# A nanobody against a DUF4326 domain-containing protein

The starting design was a nanobody of 119 residues, seated across a helical patch and a neighbouring loop of its target, a DUF4326 domain-containing protein. Every structure here was modelled, and every verdict on binding was a prediction from scoring that model, not a measurement.

The target sequence: MTTTVVNRRSGAHYDLMVDRTSFWGNPFHVGVDGTRREVIAKYRAMVLSRPDMLARLPELRGKVLGCWCKPRPCHADVLAELADSGEFGGSLPGPDPR

The starting nanobody: EVQLLESGGGEVQPGGSLRLSCAASGMTLGRAYMSWYRQAPGKQREWVSVILLSGSTDYAESVKGRFTISRDNAKNTLYLQMSSLRAEDTAVYYCAKVNVNYPSAETYWGQGTLVTVKP

The predicted pose of the binder on its target:
């Protein structure tokens, strides 16, 4: 596993934020759109349904993603999972996946 | 040229089953992630399911447990097995090939096949 998630408040190094101000922001709200588990599941389905998001997952692969939610599970965990799957994107701009 | 041809739609009673097929030409299904979408009358097209290169699958919440996506690489054909059908599943169903060429993507659509669930 090469893509990781840190909470920005921890002071740990991060390469980019994936919070609501970014392209990767989670539009679903815990409470309003369901439990935390349900919100995360909605986010995953949204990413898988959006070719524009899938196309850009290689940008995240191998990076440290910053969020506001850890240690609680969040949408950034979904991004890390999908980025590390190696199944999205044609030409990769990052390291050779061999 | 990429061409996608859906078939298998028709009328079915609630609780019934149908299997949709999507025959692909101009591409190899085993090298692409593939999706099903549907569009009910007066509604926006919505995502239904995806099958990844690995063979892993995912589904919209409204169809989980009832629909199964699969592919047969030898026949270059994508399938959607639908069971426990309900009136709200009535729609035109489209298969889609998302062609990802970082940083962009294009979607190729089939013509669609109509599924009608009648009371």
């Amino acid at each position: 596993m090469t893509t990781t998630v840190v909470n920005r408040r921890s002071g740990a190094h991060y390469d980019l934020m994936v919070d609501r101000t970014s392209f990767w922001g989670n539009p679903f709200h815990v409470g309003v759109d369901g439990t935390r588990r349900e919100v995360i599941a909605k986010y995953r389905a949204m990413v898988l349904s959006r070719p524009d998001m899938l196309a850009r997952l290689p940008e995240l692969r191998g990076k440290v993603l910053g969020c506001w939610c850890k240690p609680r599970p969040c949408h950034a965990d979904v991004l890390a999972e999908l980025a590390d799957s190696g199944e999205f994107g044609g030409s990769l701009p990052g390291p050779d996946p061999r | 040229e990429v061409q996608l041809l859906e078939s298998g739609g028709g009328e079915v009673q609630p609780g019934g089953s149908l299997r949709l097929s999507c025959a692909a030409s101009g591409m190899t299904l085993g090298r692409a992630y593939m999706s099903w979408y549907r569009q009910a009358p007066g509604k926006q097209r919505e995502w239904v399911s995806v099958i990844l290169l690995s063979g892993s699958t995912d589904y919209a919440e409204s169809v989980k447990g009832r629909f199964t996506i699969s592919r047969d690489n030898a026949k270059n054909t994508l399938y959607l097995q639908m069971s426990s059908l309900r009136a709200e599943d009535t729609a035109v169903y489209y298969c889609a090939k998302v062609n990802v060429n970082y940083p962009s993507a294009e979607t190729y659509w089939g013509q669609g096949t109509l599924v009608t669930v009648k009371p």

With each chain numbered sequentially, not by an antibody scheme, the nanobody's framework residues Y37 and W47 met the target's helical surface around S49. In CDR2, D58 formed a salt bridge with target R44, while L52, L53 and S54 gathered around E87 in the target's loop. Y33 of CDR1 lay against target L54 and F88, and CDR3 reached from target P51 to E59.

## The CDRs across helix and loop

The first candidate carried A105→G in CDR3, and it ranked lower than the start. The alanine's methyl group had rested on target P51, and the glycine version could not be placed with confidence. Losing that small nonpolar contact, or loosening the backbone, may have been the cost.

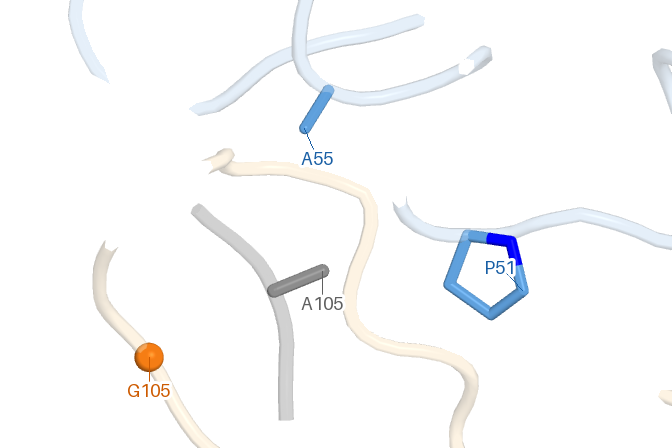
A105→G laid onto the earlier pose, with the old side chain in gray, the new residue in orange and target P51 and A55 in blue. Each close-up shows one of several predicted models, with close polar atoms joined by dashes; the text counts only contacts that most of the models share.

With Y33→G and S54→T together, computed binding went down sharply. The tyrosine had covered target L54 and F88, and the serine had hydrogen-bonded to target E87. No reliable pose emerged. Stripping the side chain from a hydrophobic patch was a plausible cause, though the threonine could also have contributed.

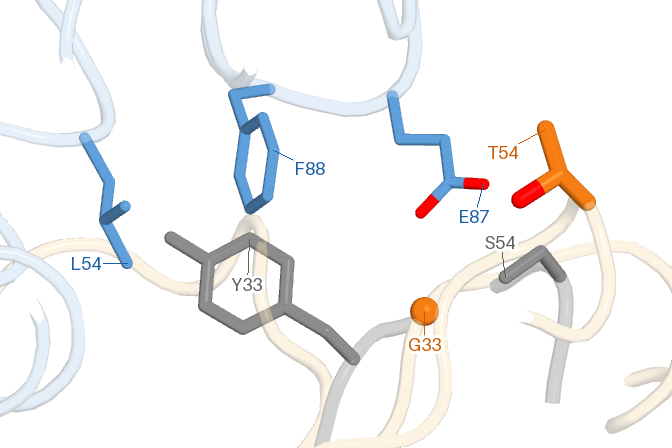
Y33→G and S54→T, with target L54, E87 and F88.

L53→R with Y102→S was superior by the score and became the current lead. Arginine kept the leucine's backbone hydrogen bond to target E87, added bonds to the backbone of target E87 and G90, and lay against target L92. Serine gave up the tyrosine's hold on target R56 and E59 and only grazed A55.

The pose shifted too: binder R31 met target L92, and binder V100 traded its packing for a backbone bond with target G89. A long hydrogen-bond donor suits a loop with exposed carbonyls, so arginine offered a plausible explanation, but the pair shared the credit.

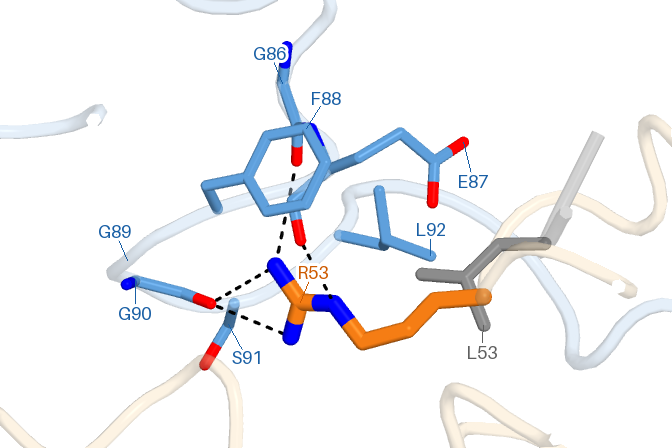
L53→R beside the target loop from G86 to L92.

## Along the target's loop

The next candidate combined R31→K and S102→G, and it ranked far below the current lead. R31 had leaned on target L92 and bonded to the backbone of target P95, while S102 had made little contact. The complex became uncertain. Lysine keeps the charge but may have lacked arginine's reach, and glycine may have slackened CDR3.

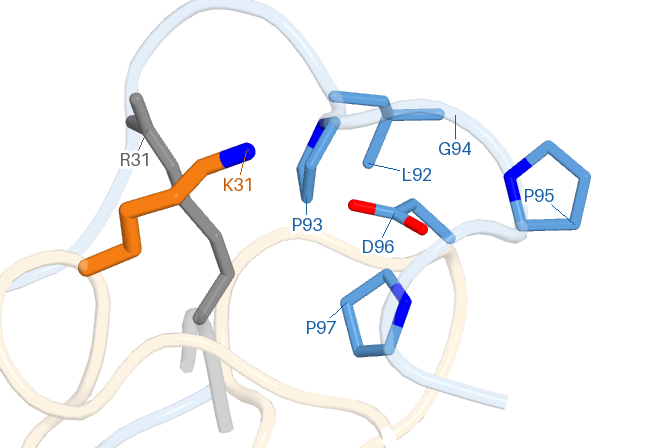
R31→K beside target residues L92 to P97.

G55→Y with S102→V was predicted to bind much more weakly. G55 had no lasting contact and S102 merely brushed target A55, so the old contacts did not explain the drop, and there was no dependable new pose to inspect.

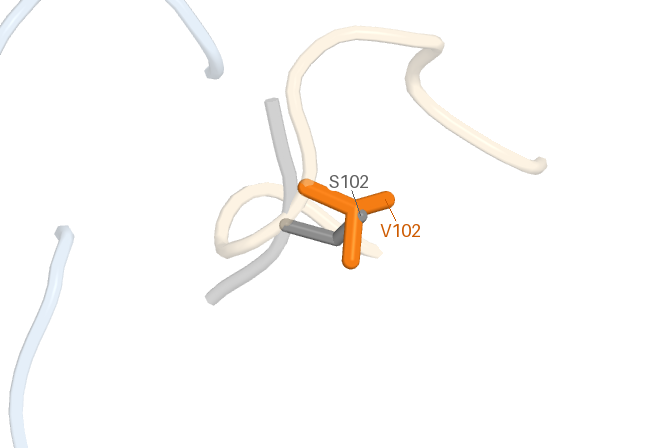
S102→V, with no target residue near enough to be drawn.

R53→N, made alone, sent computed binding far down. The arginine had spanned target E87, G90 and L92, whereas the asparagine variant found no convincing placement. Asparagine can also donate hydrogen bonds, so this suggested that length or positive charge mattered here.

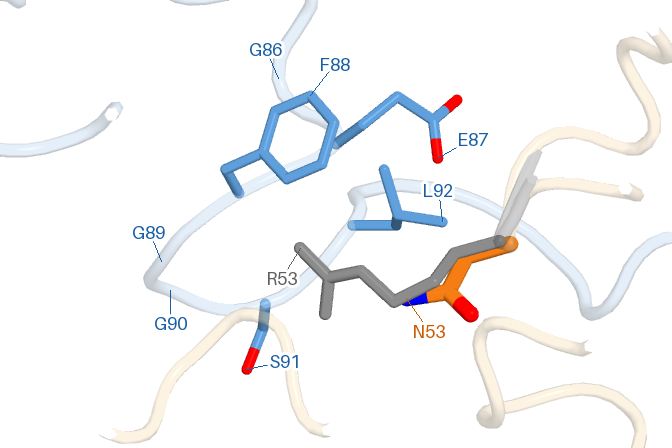
R53→N laid onto the earlier pose, beside target G86 to L92.

Pairing R53→F with V98→L gave a candidate far inferior by the score. Its position on the target was unresolved. A phenyl ring cannot supply arginine's hydrogen bonds to the target loop, and leucine may have fitted poorly where valine had met target P51. Either could have been responsible.

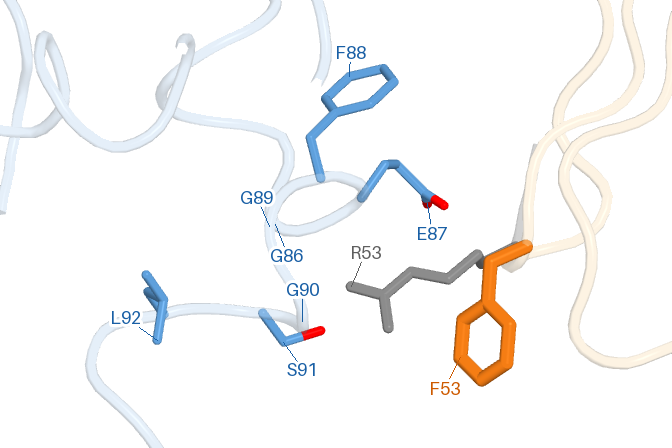
R53→F beside the target loop, including E87, G90 and L92.

G30→P in CDR1 ranked higher, and it joined R53 and S102 in the current lead. Proline, like the glycine before it, only skimmed target P97, and binder R53 lost its packing against target E87, so contacts did not account for the gain. Proline restricts the backbone and may have steadied CDR1 in a useful shape.

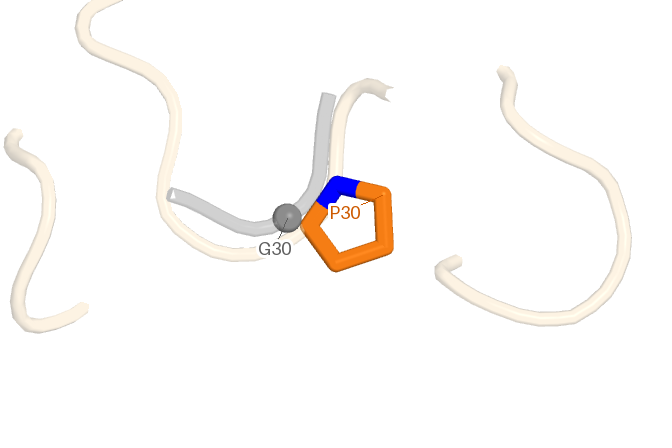
G30→P, with no target residue within drawing distance.

For L52→I with D58→G, predicted binding was much weaker. L52 had rested against target E87, and D58 had paired with target R44 while touching L48. The model gave no trustworthy pose. Glycine could not keep the salt bridge, a likely penalty, though its effect was not separated from the isoleucine's.

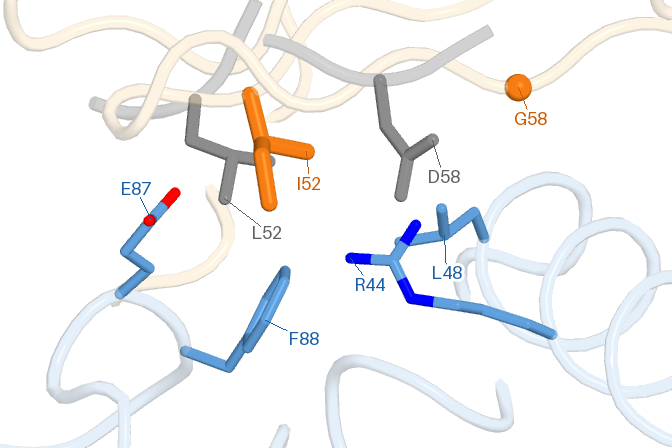
L52→I and D58→G, with target R44, L48, E87 and F88.

R31→K and L52→V together ranked far lower. In the current lead, R31 touched target L92 and bonded to the backbone of target P93, while L52 touched target E87. Both replacements were shorter and may have fallen short of the loop, but no firm structure was available to confirm it.

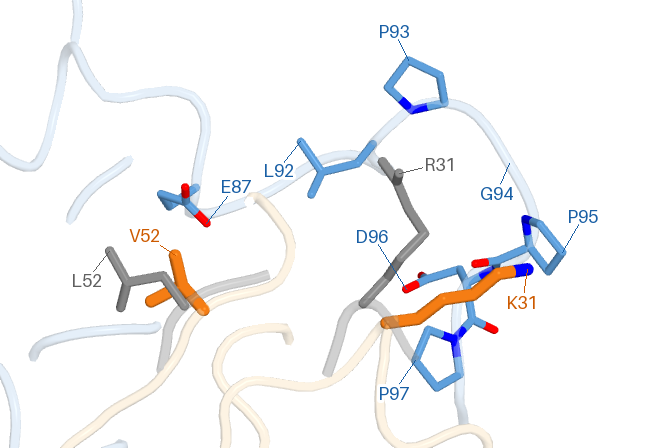
R31→K and L52→V laid onto the earlier pose, with target E87 and L92 to P97.

## CDR3 and its surroundings

Computed binding went down steeply with L52→F and V100→P. V100 had nestled against target L54 and F88 and bonded backbone to backbone with target G89. The new complex was poorly defined. Proline, which has no amide hydrogen, may have disturbed that arrangement, or phenylalanine may have crowded target E87.

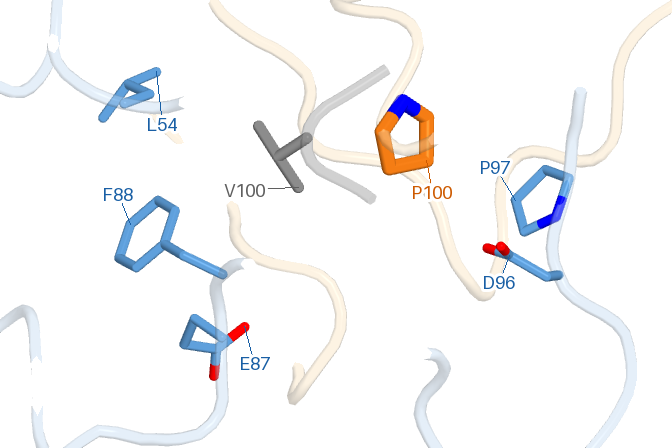
V100→P laid onto the earlier pose, with target L54, E87, F88, D96 and P97.

The single edit E106→G was greatly inferior by the score. The glutamate had held no steady contact with the target, and the variant had no clear pose, so contacts offered no explanation. Perhaps glycine made CDR3 too flexible.

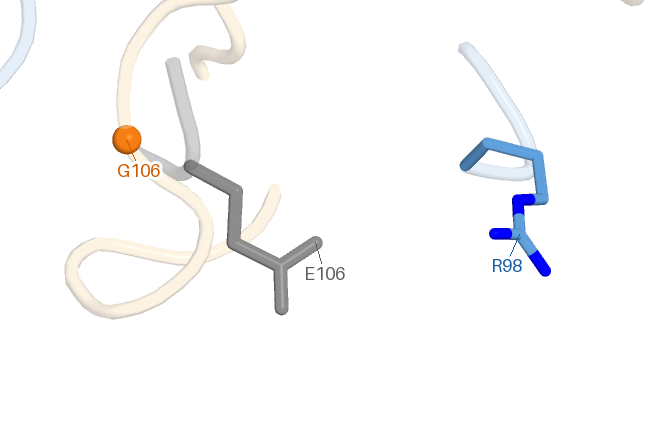
E106→G, with target R98.

A candidate bearing V100→W and S102→N was expected to bind far more weakly. Valine had fitted against target L54 and F88, and serine had hardly reached target A55. Tryptophan may have been too bulky for that space, although a paired edit and an unsettled pose left this open.

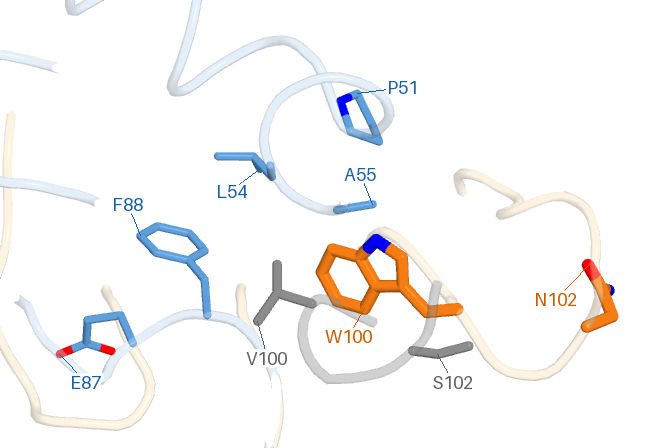
V100→W and S102→N laid onto the earlier pose, with target P51, L54, A55, E87 and F88.

V98→R ranked much lower than the current lead. Valine had made a compact nonpolar contact with target P51, and the arginine version could not be seated reliably. A long, charged side chain was probably a poor partner for the proline ring.

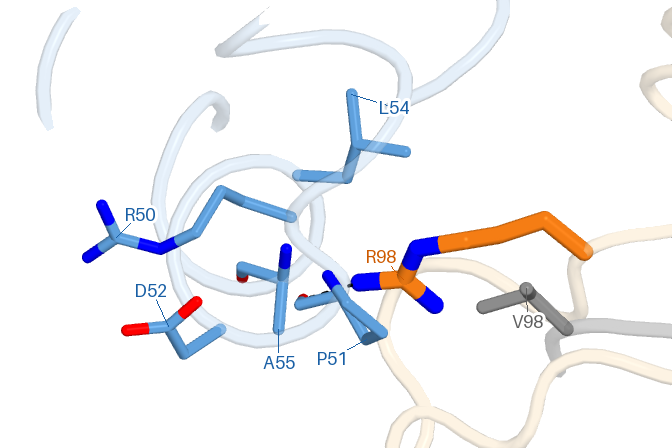
V98→R, with target R50, P51, D52, L54 and A55.

## CDR1 and the flanks of CDR3

After R31→Y, computed binding went down a long way. The arginine had engaged target L92 and the backbone of P93, and tyrosine yielded no credible pose. Together with the lysine candidates, this suggested that neither bulk nor charge alone could replace arginine's shape and hydrogen bonding.

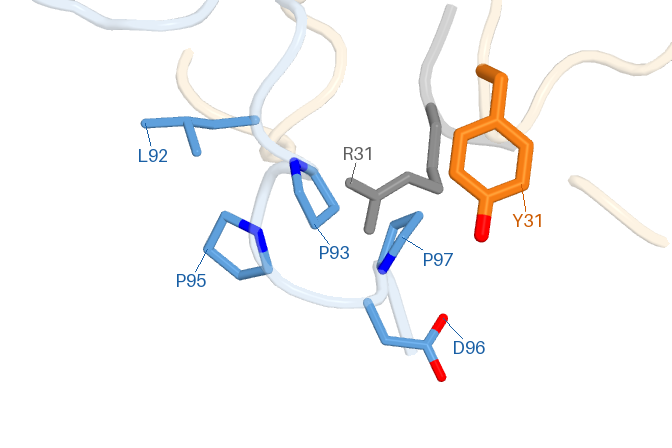
R31→Y, with target L92, P93, P95, D96 and P97.

One position along, A32→R was far inferior by the score. The alanine had no consistent target contact to lose, and the variant's placement was doubtful. A large, charged residue may have upset the packing of CDR1 itself.

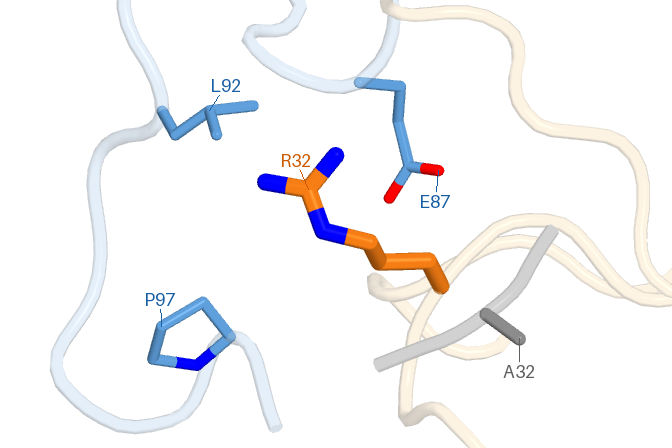
A32→R, with target E87, L92 and P97.

The T107→D candidate was predicted to bind much more weakly. Threonine had only glanced off target P51, too little contact to explain such a fall, and aspartate gave no secure pose. A charge beside that nonpolar spot may have been unfavorable.

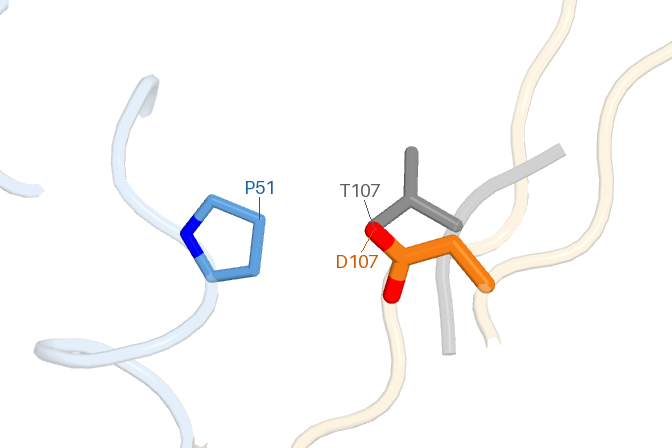
T107→D, with target P51.

With Y33→I and S102→Y, computed binding went up sharply, and both edits entered the current lead. Isoleucine kept the contact with target F88 but gave up the tyrosine's packing on target L54 and its bond to the backbone of L48. The restored Y102 again lay along target R56 and E59 and hydrogen-bonded to E59.

Elsewhere, binder V50 met target L48, binder L52 met target F88, and binder R53 bonded to the backbone of target G86, while binder V100 let go of target L54, F88 and G89. A smaller residue at 33 may have let CDR2 settle closer as Y102 anchored CDR3, but neither edit was tested alone.

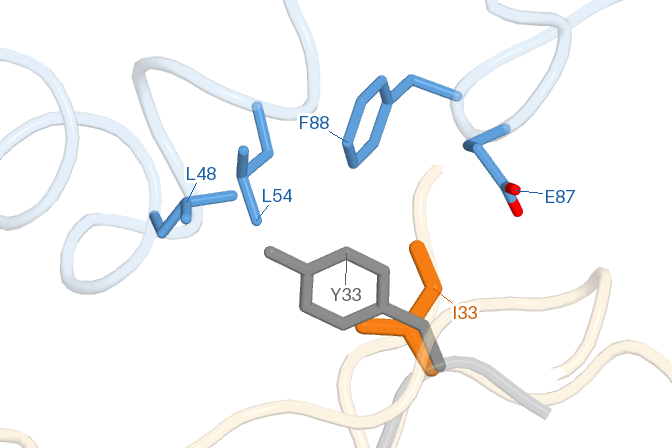
Y33→I, with target L48, L54, E87 and F88.

## The whole interface

That candidate was the best overall. It ranked far higher than the start and had a confidently modelled interface, in which binder R31 also formed a salt bridge with target D96. Its net edits were G30→P, Y33→I and L53→R, since position 102 had returned to tyrosine.

The final nanobody: EVQLLESGGGEVQPGGSLRLSCAASGMTLPRAIMSWYRQAPGKQREWVSVILRSGSTDYAESVKGRFTISRDNAKNTLYLQMSSLRAEDTAVYYCAKVNVNYPSAETYWGQGTLVTVKP

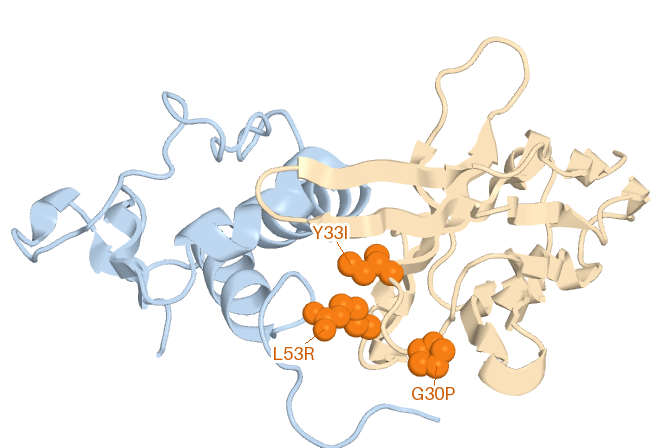
The final complex, with the target in pale blue, the binder in pale orange and the side chains that differ from the start as orange spheres.

Along the target's loop, the predictions favored arginine at binder positions 31 and 53, where long side chains could lie against target L92 and offer polar contacts nearby. Single edits supported both, as well as proline at 30. Around target E87 and F88, the best design used hydrophobic I33 and L52 and a small hydrogen-bonding S54, although those were only varied in pairs.

On the helical surface, the predictions favored compact nonpolar side chains, V98 and A105, against target P51. The best design also set aromatic Y102 against target R56 and E59 and acidic D58 opposite target R44. Binder Y37, W47 and V50 held the patch around target L48 and S49 but were never varied.

The choices to avoid, by these predictions, were replacing either arginine, introducing charge at binder positions 32, 98 or 107, and cutting side chains back to glycine, which ranked lower in every candidate that tried it.